# Designing a minibinder against an SHSP domain-containing protein

## The starting design

The target is a bacterial SHSP domain-containing protein, and the binder is a 65-residue minibinder.

Target sequence: MEKTKLVPPVDVYETGDKYILVLDMPGADKEKIEVTAENEKLTVKGTAAVVSEEWTPLSSEFALGDYFREFTIGHKIDQEKIDAKYDNGVLTVELGKSELAKPRKIEVKLN

Starting binder: QRIFRSNLEELFRQTQKQIRSLEYLAEKNPKKRKKIEKLIKAYEKDFKARLKITAKLDKEFRASQ

Predicted starting complex, target first:
């Protein structure tokens, strides 16, 4: 049932009070974008617009399909302070930090 | 505040890969060529929009340094 899943590229920005995720999801149907937060996970889904059953996927070179990406979010994120908007192929998700979990900076190691 | 910078080259490469997939579909589905070409233009527009968003955020965080 499931077609090729694409992992949207993402940029992550951080301020003292929030994280900003910028996901590249071109060709997605804006009415079928889902952003959910549950069980300390943020899940982003998108369905490609105008995908026909006649389309035949080839090997790993075929880069069209539905979008899926999952992020681990801790209790430091206030799930009532999550906002998302999609415009021109870009999904921007703002994740507000919890006031109760006192803000802290998280070092991200890059390979 | 901490700023994470993305690798725009990787984002560009991913977009090119998606465009190549669309070009392949246009070749295999001549009846849908015009629709697919519109999607290709949308992917190009998306990359340009992505660059604007990155530039805006980079400027905003630099102003706070």
């Amino acid at each position: 049932m499931e077609k090729t899943k694409l992992v949207p590229p993402v940029d992550v920005y951080e301020t003292g009070d929030k994280y900003i995720l910028v996901l590249d999801m071109p060709g997605a149907d804006k009415e079928k974008i889902e952003v959910t937060a549950e069980n300390e996970k943020l899940t982003v889904k998108g369905t490609a617009a105008v995908v026909s059953e006649e389309w035949t996927p080839l090997s790993s070179e075929f880069a069209l399909g539905d979008y899926f990406r999952e992020f681990t979010i801790g209790h430091k994120i206030d799930q009532e302070k999550i906002d998302a908007k999609y415009d021109n192929g870009v999904l921007t998700v703002e994740l507000g930090k919890s006031e109760l979990a006192k803000p802290r900076k998280i070092e991200v190691k890059l390979n | 505040q901490r700023i994470f910078r993305s690798n725009l080259e990787e984002l560009f490469r991913q977009t090119q890969k998606q465009i190549r997939s669309l070009e392949y579909l246009a070749e295999k589905n001549p009846k849908k060529r015009k629709k697919i070409e519109k999607l290709i233009k949308a992917y190009e527009k998306d990359f340009k929009a992505r660059l604007k968003i990155t530039a805006k955020l980079d400027k905003e965080f630099r102003a706070s340094q």

The binder has a short N-terminal strand followed by two helices. The strand lies against the target's V12 and Y13. The first helix runs past the target's P9, W55 and the loop from E61 to L64, while the second reaches its D11, Y13, P26 and V90.

All structures and outcomes here are computational predictions, untested by experiment. Each trial alters the baseline, the best design so far, and is compared with it.

## Trial 1: K to R at position 17, L to I at position 25

In the first helix, binder K17 rests on the target's A63, and L25 on its W55 and F62. With both substitutions, computed binding is essentially unchanged, and the baseline stands. R17 only grazes A63 and I25 keeps just W55, so the lost contacts appear dispensable.

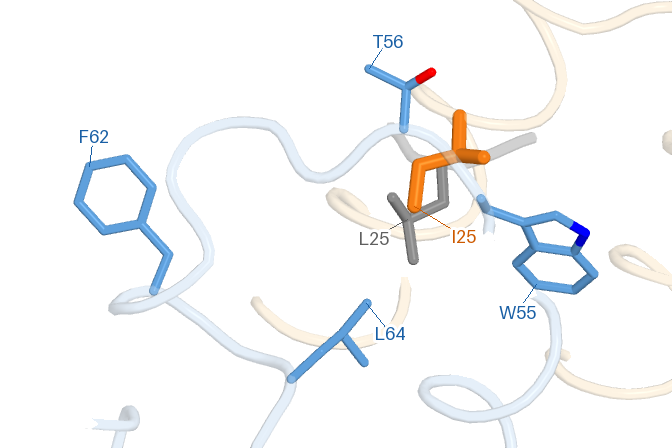
L to I at position 25 beside target W55, T56, F62 and L64, with the old side chain gray, the new one orange and target residues blue. In every panel, a dashed line is a polar contact in that particular model; the text follows the consensus of the predictions, so the two can differ.

## Trial 2: K to R at position 32

Binder K32, in the loop between the helices, brushes the target's W55. Computed binding goes up, and R32 enters the baseline. Arginine lies against W55, probably because its flat, charged group suits an aromatic face. Contacts also shift elsewhere: the binder gains a hydrogen bond to the target's V22 backbone but loses those to Y67 and the A63 backbone.

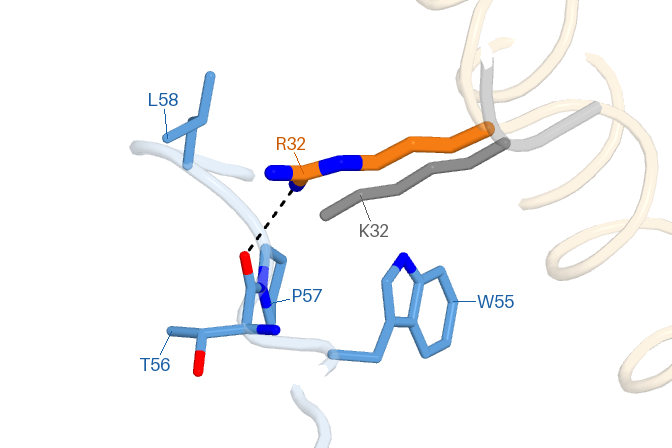
K to R at position 32 near target W55 and L58, with the old binder laid onto the new pose.

## Trial 3: F to D at position 4

On the binder's strand, F4 packs against the target's V12. Computed binding goes down, so phenylalanine stays. The variant cannot be placed with confidence, but a negative charge plausibly fits poorly beside the target's nonpolar V12 and acidic D11.

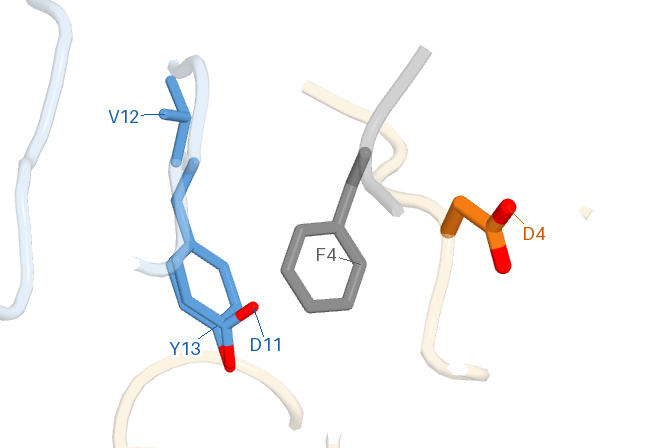
F to D at position 4 near target D11, V12 and Y13, with the variant laid onto the earlier pose.

## Trial 4: I to V at position 36, E to Q at position 60

In the second helix, binder I36 contacts the target's W55, while E60 has no steady partner. The pair is dropped because computed binding goes down. The pose is uncertain; a shorter valine may cover W55 less well, but neither substitution is tested alone.

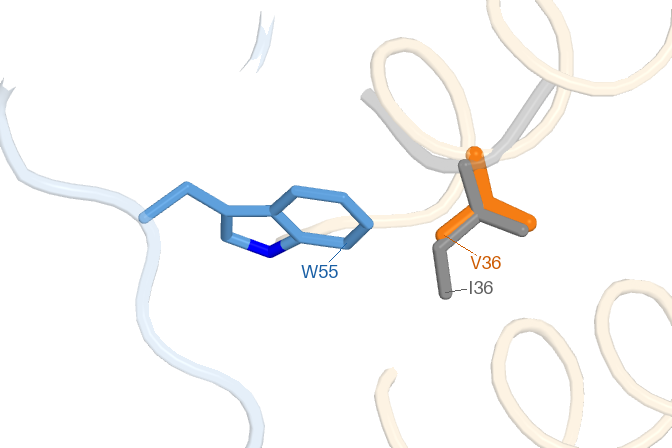
I to V at position 36 near target W55, with the variant laid onto the earlier pose.

## Trial 5: L to R at position 39

Binder L39, in the second helix, sits against the target's W55 and F62. Computed binding goes down sharply, and leucine is retained. No reliable pose emerges, though forcing a charge into this hydrophobic cluster is a likely cause.

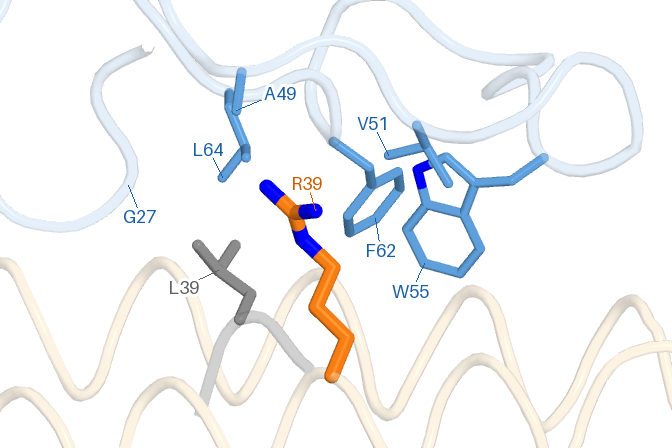
L to R at position 39 among target W55, F62 and L64.

## Trial 6: D to H at position 46, F to P at position 61

Binder D46, midway along the second helix, touches the target's P26, G89 and like-charged D24. Near the helix end, F61 now only skims the target's E14. Together the substitutions send computed binding up, and both are kept. H46 preserves the packing and hydrogen-bonds to D24, while P61 makes no steady contact. Relief of charge repulsion is the likeliest explanation, although histidine's share is not isolated.

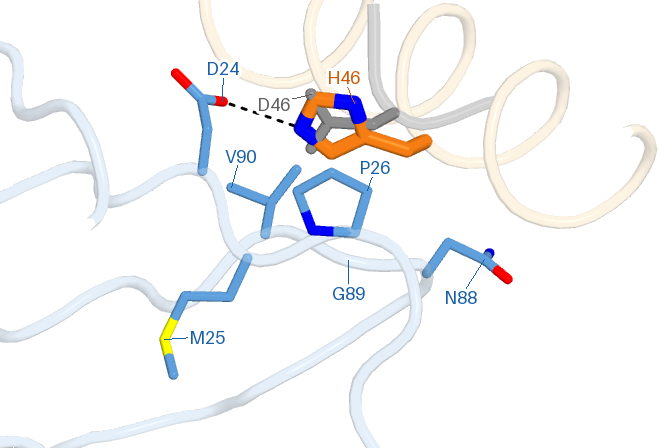
D to H at position 46 beside target D24, P26 and G89.

## Trial 7: K to N at position 45, R to K at position 50

In the same helix, binder K45 grazes the target's N88. Binder R50 forms salt bridges with the target's D11 and D24 and packs against V22, D24 and V90. Computed binding goes up, giving a new baseline. N45 remains peripheral, and K50 keeps the salt bridges but leaves both valines, as does binder I53. Lost packing does not readily explain the gain.

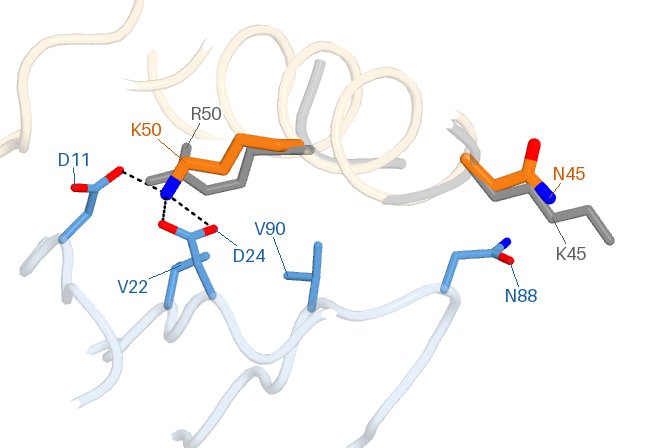
R to K at position 50 and K to N at position 45 near target D11, D24 and N88.

## Trial 8: I to V at position 3

Binder I3 pairs with the backbone of the target's V12, strand to strand, and packs against V12, Y13, E14 and Y19. Computed binding holds level, so I3 remains. Valine loses E14 and Y19 but preserves the pairing, which may matter more than side-chain reach.

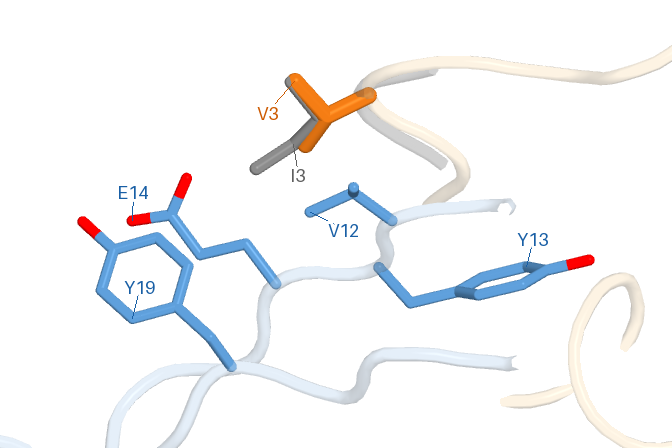
I to V at position 3 beside target V12, Y13, E14 and Y19.

## Trial 9: L to M at position 11, K to R at position 50

Binder L11, in the first helix, no longer has a steady contact, while K50 bridges the target's D11 and D24. Computed binding goes down, and neither substitution is kept. M11 merely brushes D24; R50 retains the salt bridges and regains the target's V22 and V90. The contacts reveal no obvious fault.

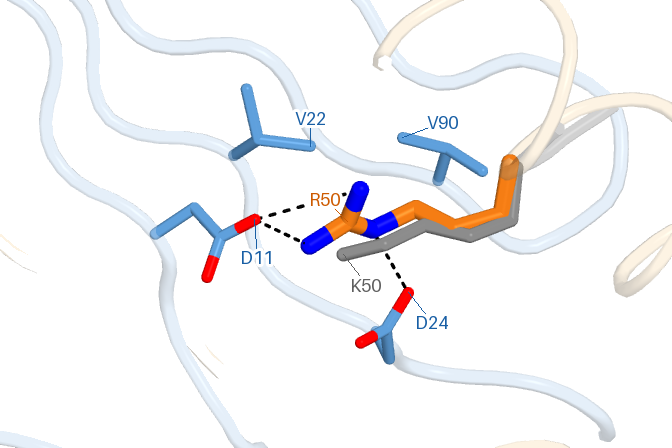
K to R at position 50 among target D11, V22, D24 and V90.

## Trial 10: R to A at position 2, L to A at position 22

The binder's strand residue R2 leans on the target's Y13, and L22 in the first helix on its F62. There is little change in computed binding, and the baseline stays. A2 still touches Y13, while the A22 backbone hydrogen-bonds to the target's E61. New hydrogen bonds from binder R5 and Q18 may help offset the smaller side chains.

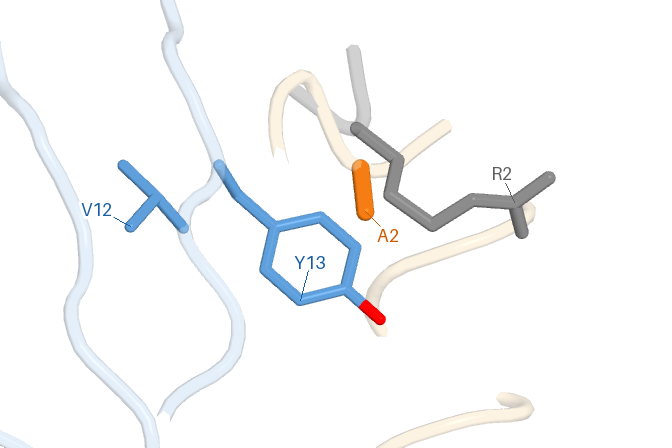
R to A at position 2 near target V12 and Y13.

## Trial 11: R to F at position 2, Q to L at position 18

Binder R2 contacts the target's Y13. In the first helix, Q18 touches the target's F62 and hydrogen-bonds to its A63 backbone. Computed binding stays about the same, so the pair is set aside. F2 and L18 keep the packing, but leucine's side chain cannot supply the hydrogen bond. Greater hydrophobicity here seems to bring no net benefit.

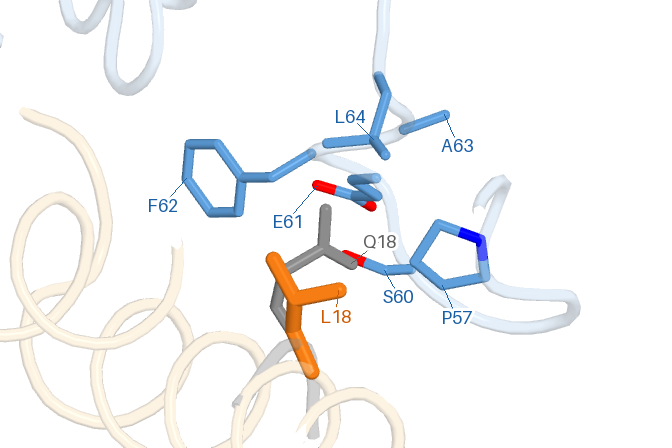
Q to L at position 18 beside target E61, F62 and A63.

## Trial 12: P to M at position 61

Binder P61, late in the second helix, has no stable contact with the target. This substitution takes computed binding up and joins the baseline. M61 reaches the target's Y13 and T15, and binder F4 gains contact with V10. Methionine probably offers both a flexible nonpolar surface and a better helix residue than proline.

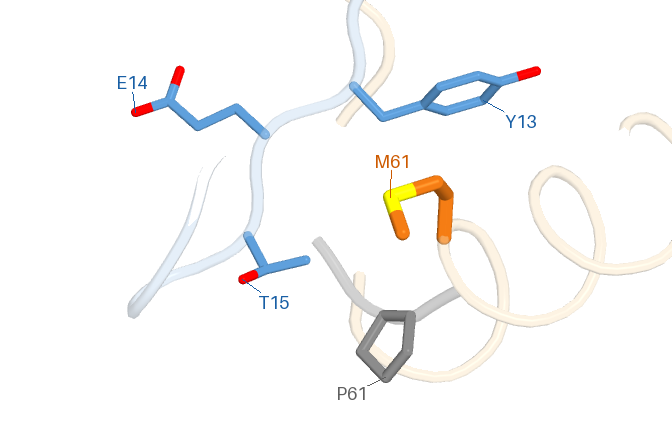
P to M at position 61 near target Y13, E14 and T15.

## Trial 13: K to R at position 50

Binder K50 pairs with the target's D11 and D24 and also packs against D24. With this substitution alone, computed binding goes down, and lysine stays. R50 keeps the salt bridges and, with binder I53, touches the target's V22 and V90, but binder R32 loses W55. The bulkier group may shift the helix unfavorably. Whatever the cause, the preference for lysine agrees with trials 7 and 9.

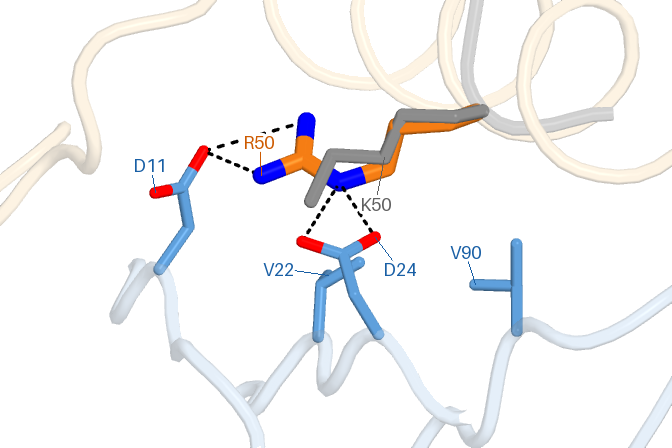
K to R at position 50 beside target D11, V22, D24 and V90.

## Trial 14: Q to S at position 1, F to Y at position 4, K to E at position 35, S to Q at position 64

Binder Q1 and F4 pair with the backbones of the target's E14 and V12, respectively, and F4 also packs against V10 and V12. In the second helix, K35 and S64 lack steady partners. Computed binding goes up, and all four substitutions carry forward. The strand pairing survives, although Y4 loses the packing. E35 now meets the target's V50, and Q64 its T15. These added contacts may help, but no single substitution can be credited.

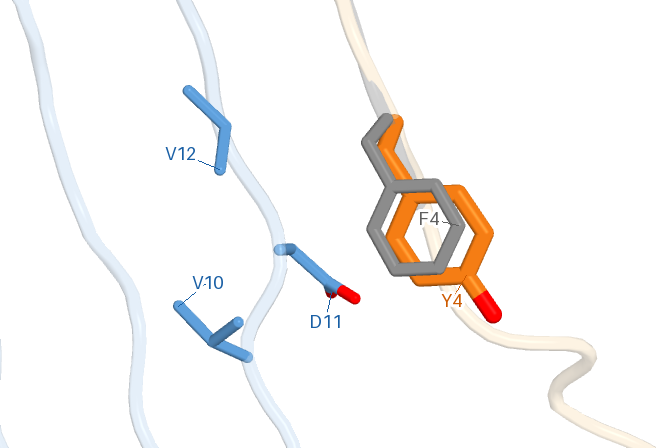
F to Y at position 4 beside target V10, D11 and V12.

## Trial 15: I to V at position 3, L to V at position 51

Binder I3 pairs with the target's V12 and contacts its E14 and Y19; L51, in the second helix, has no regular partner. Computed binding hardly moves, leaving the baseline in place. V3 holds only V12, and V51 stays off the interface, suggesting that neither trimmed side chain is essential.

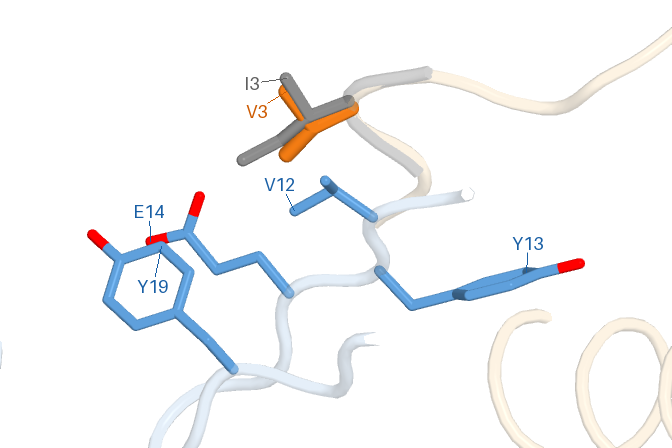
I to V at position 3 near target V12, E14 and Y19.

## Trial 16: Y to V at position 4, Y to I at position 43

Binder Y4 pairs with the target's V12 backbone. In the second helix, Y43 packs against the target's P26 and hydrogen-bonds to its A63 backbone. Computed binding goes down, so both tyrosines remain. I43 trades those contacts for the target's L64. V4 still pairs with and now packs against V12, but binder S1 and I3 lose their backbone bonds while R2 gains one. Either disturbance could be responsible.

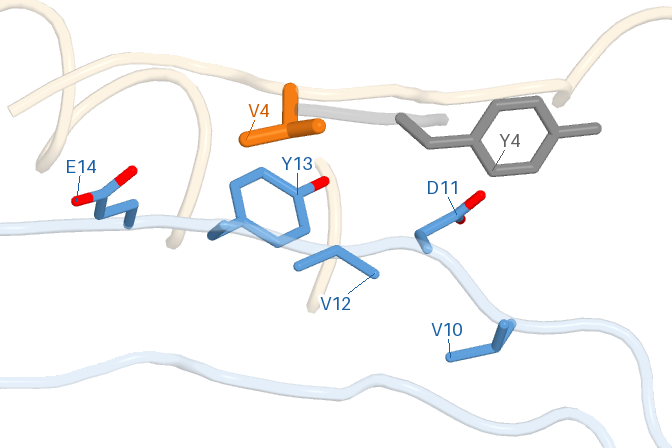
Y to V at position 4 along target V10 to E14.

## Trial 17: I to V at position 3, R to E at position 62

Binder I3 lies against the target's V12, E14 and Y19, while R62, near the second helix's end, has no lasting contact. The baseline is retained, with computed binding about level. V3 again keeps only V12. E62 finds no partner either, which probably explains why the charge reversal is tolerated.

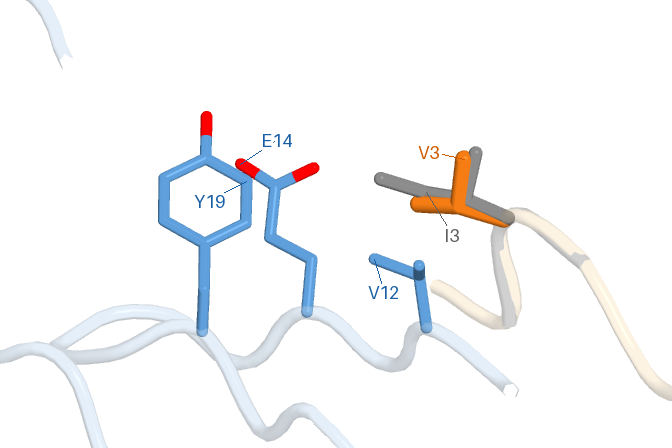
I to V at position 3 beside target V12, E14 and Y19.

## Trial 18: R to M at position 2, R to Q at position 5, S to V at position 6, Q to K at position 64

Binder R2 contacts the target's Y13, and Q64 its T15. Just after the binder's strand, R5 packs against the target's D11, to which S6 hydrogen-bonds through both backbone and side chain. Computed binding goes down, and the set is discarded. Q5 loses D11, V6 only packs against it, and M2 and K64 make glancing contacts. Binder S1 and I3 also lose their pairing. The strand's anchoring probably suffers, though the individual effects cannot be separated.

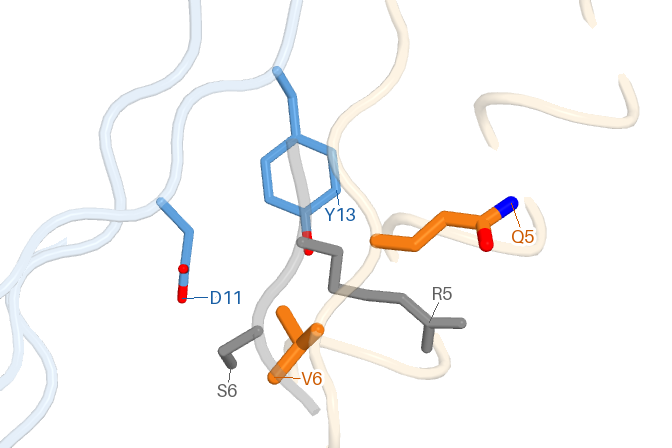
S to V at position 6 and R to Q at position 5 near target D11 and Y13, with the old binder laid onto the new pose.

## The final design

The best design comes from trial 14. Its computed binding is far above that of the starting design, and its interface is predicted with confidence. It carries forward S1, Y4, R32, E35, N45, H46, K50, M61 and Q64.

Final binder: SRIYRSNLEELFRQTQKQIRSLEYLAEKNPKRRKEIEKLIKAYENHFKAKLKITAKLDKEMRAQQ

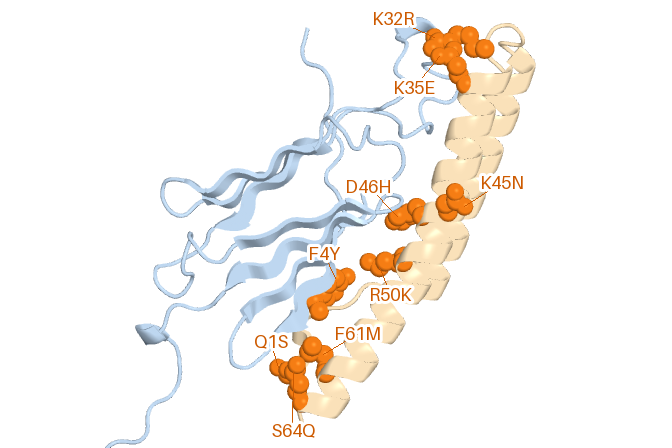
The final complex, with the target pale blue, the binder pale orange and side chains that differ from the start as orange spheres.

## What this target wants from a binder

The predictions favor a binder strand whose positions 1, 3 and 4 pair with the backbones of the target's E14 and V12, followed by a serine at position 6 that hydrogen-bonds to D11. Position 2 appears permissive, and position 3 accepts isoleucine or valine. The best designs have an aromatic residue at position 4, where aspartate is disfavored.

Around the target's W55, F62 and L64, the predictions favor hydrophobic side chains at binder positions 25, 36 and 39, with arginine at position 32 against the tryptophan. Arginine at position 39 is the clearest thing to avoid. Binder Y43, linking the target's P26 and A63, is worth preserving, although it is never varied alone.

Facing the target's acidic D11 and D24, lysine is preferred to arginine at binder position 50, despite making less contact. At position 46, a hydrogen-bond donor such as histidine appears preferable to another acid. Finally, beside the target's Y13 and T15, the predictions favor methionine over proline at position 61, where it extends the nonpolar surface of binder L57.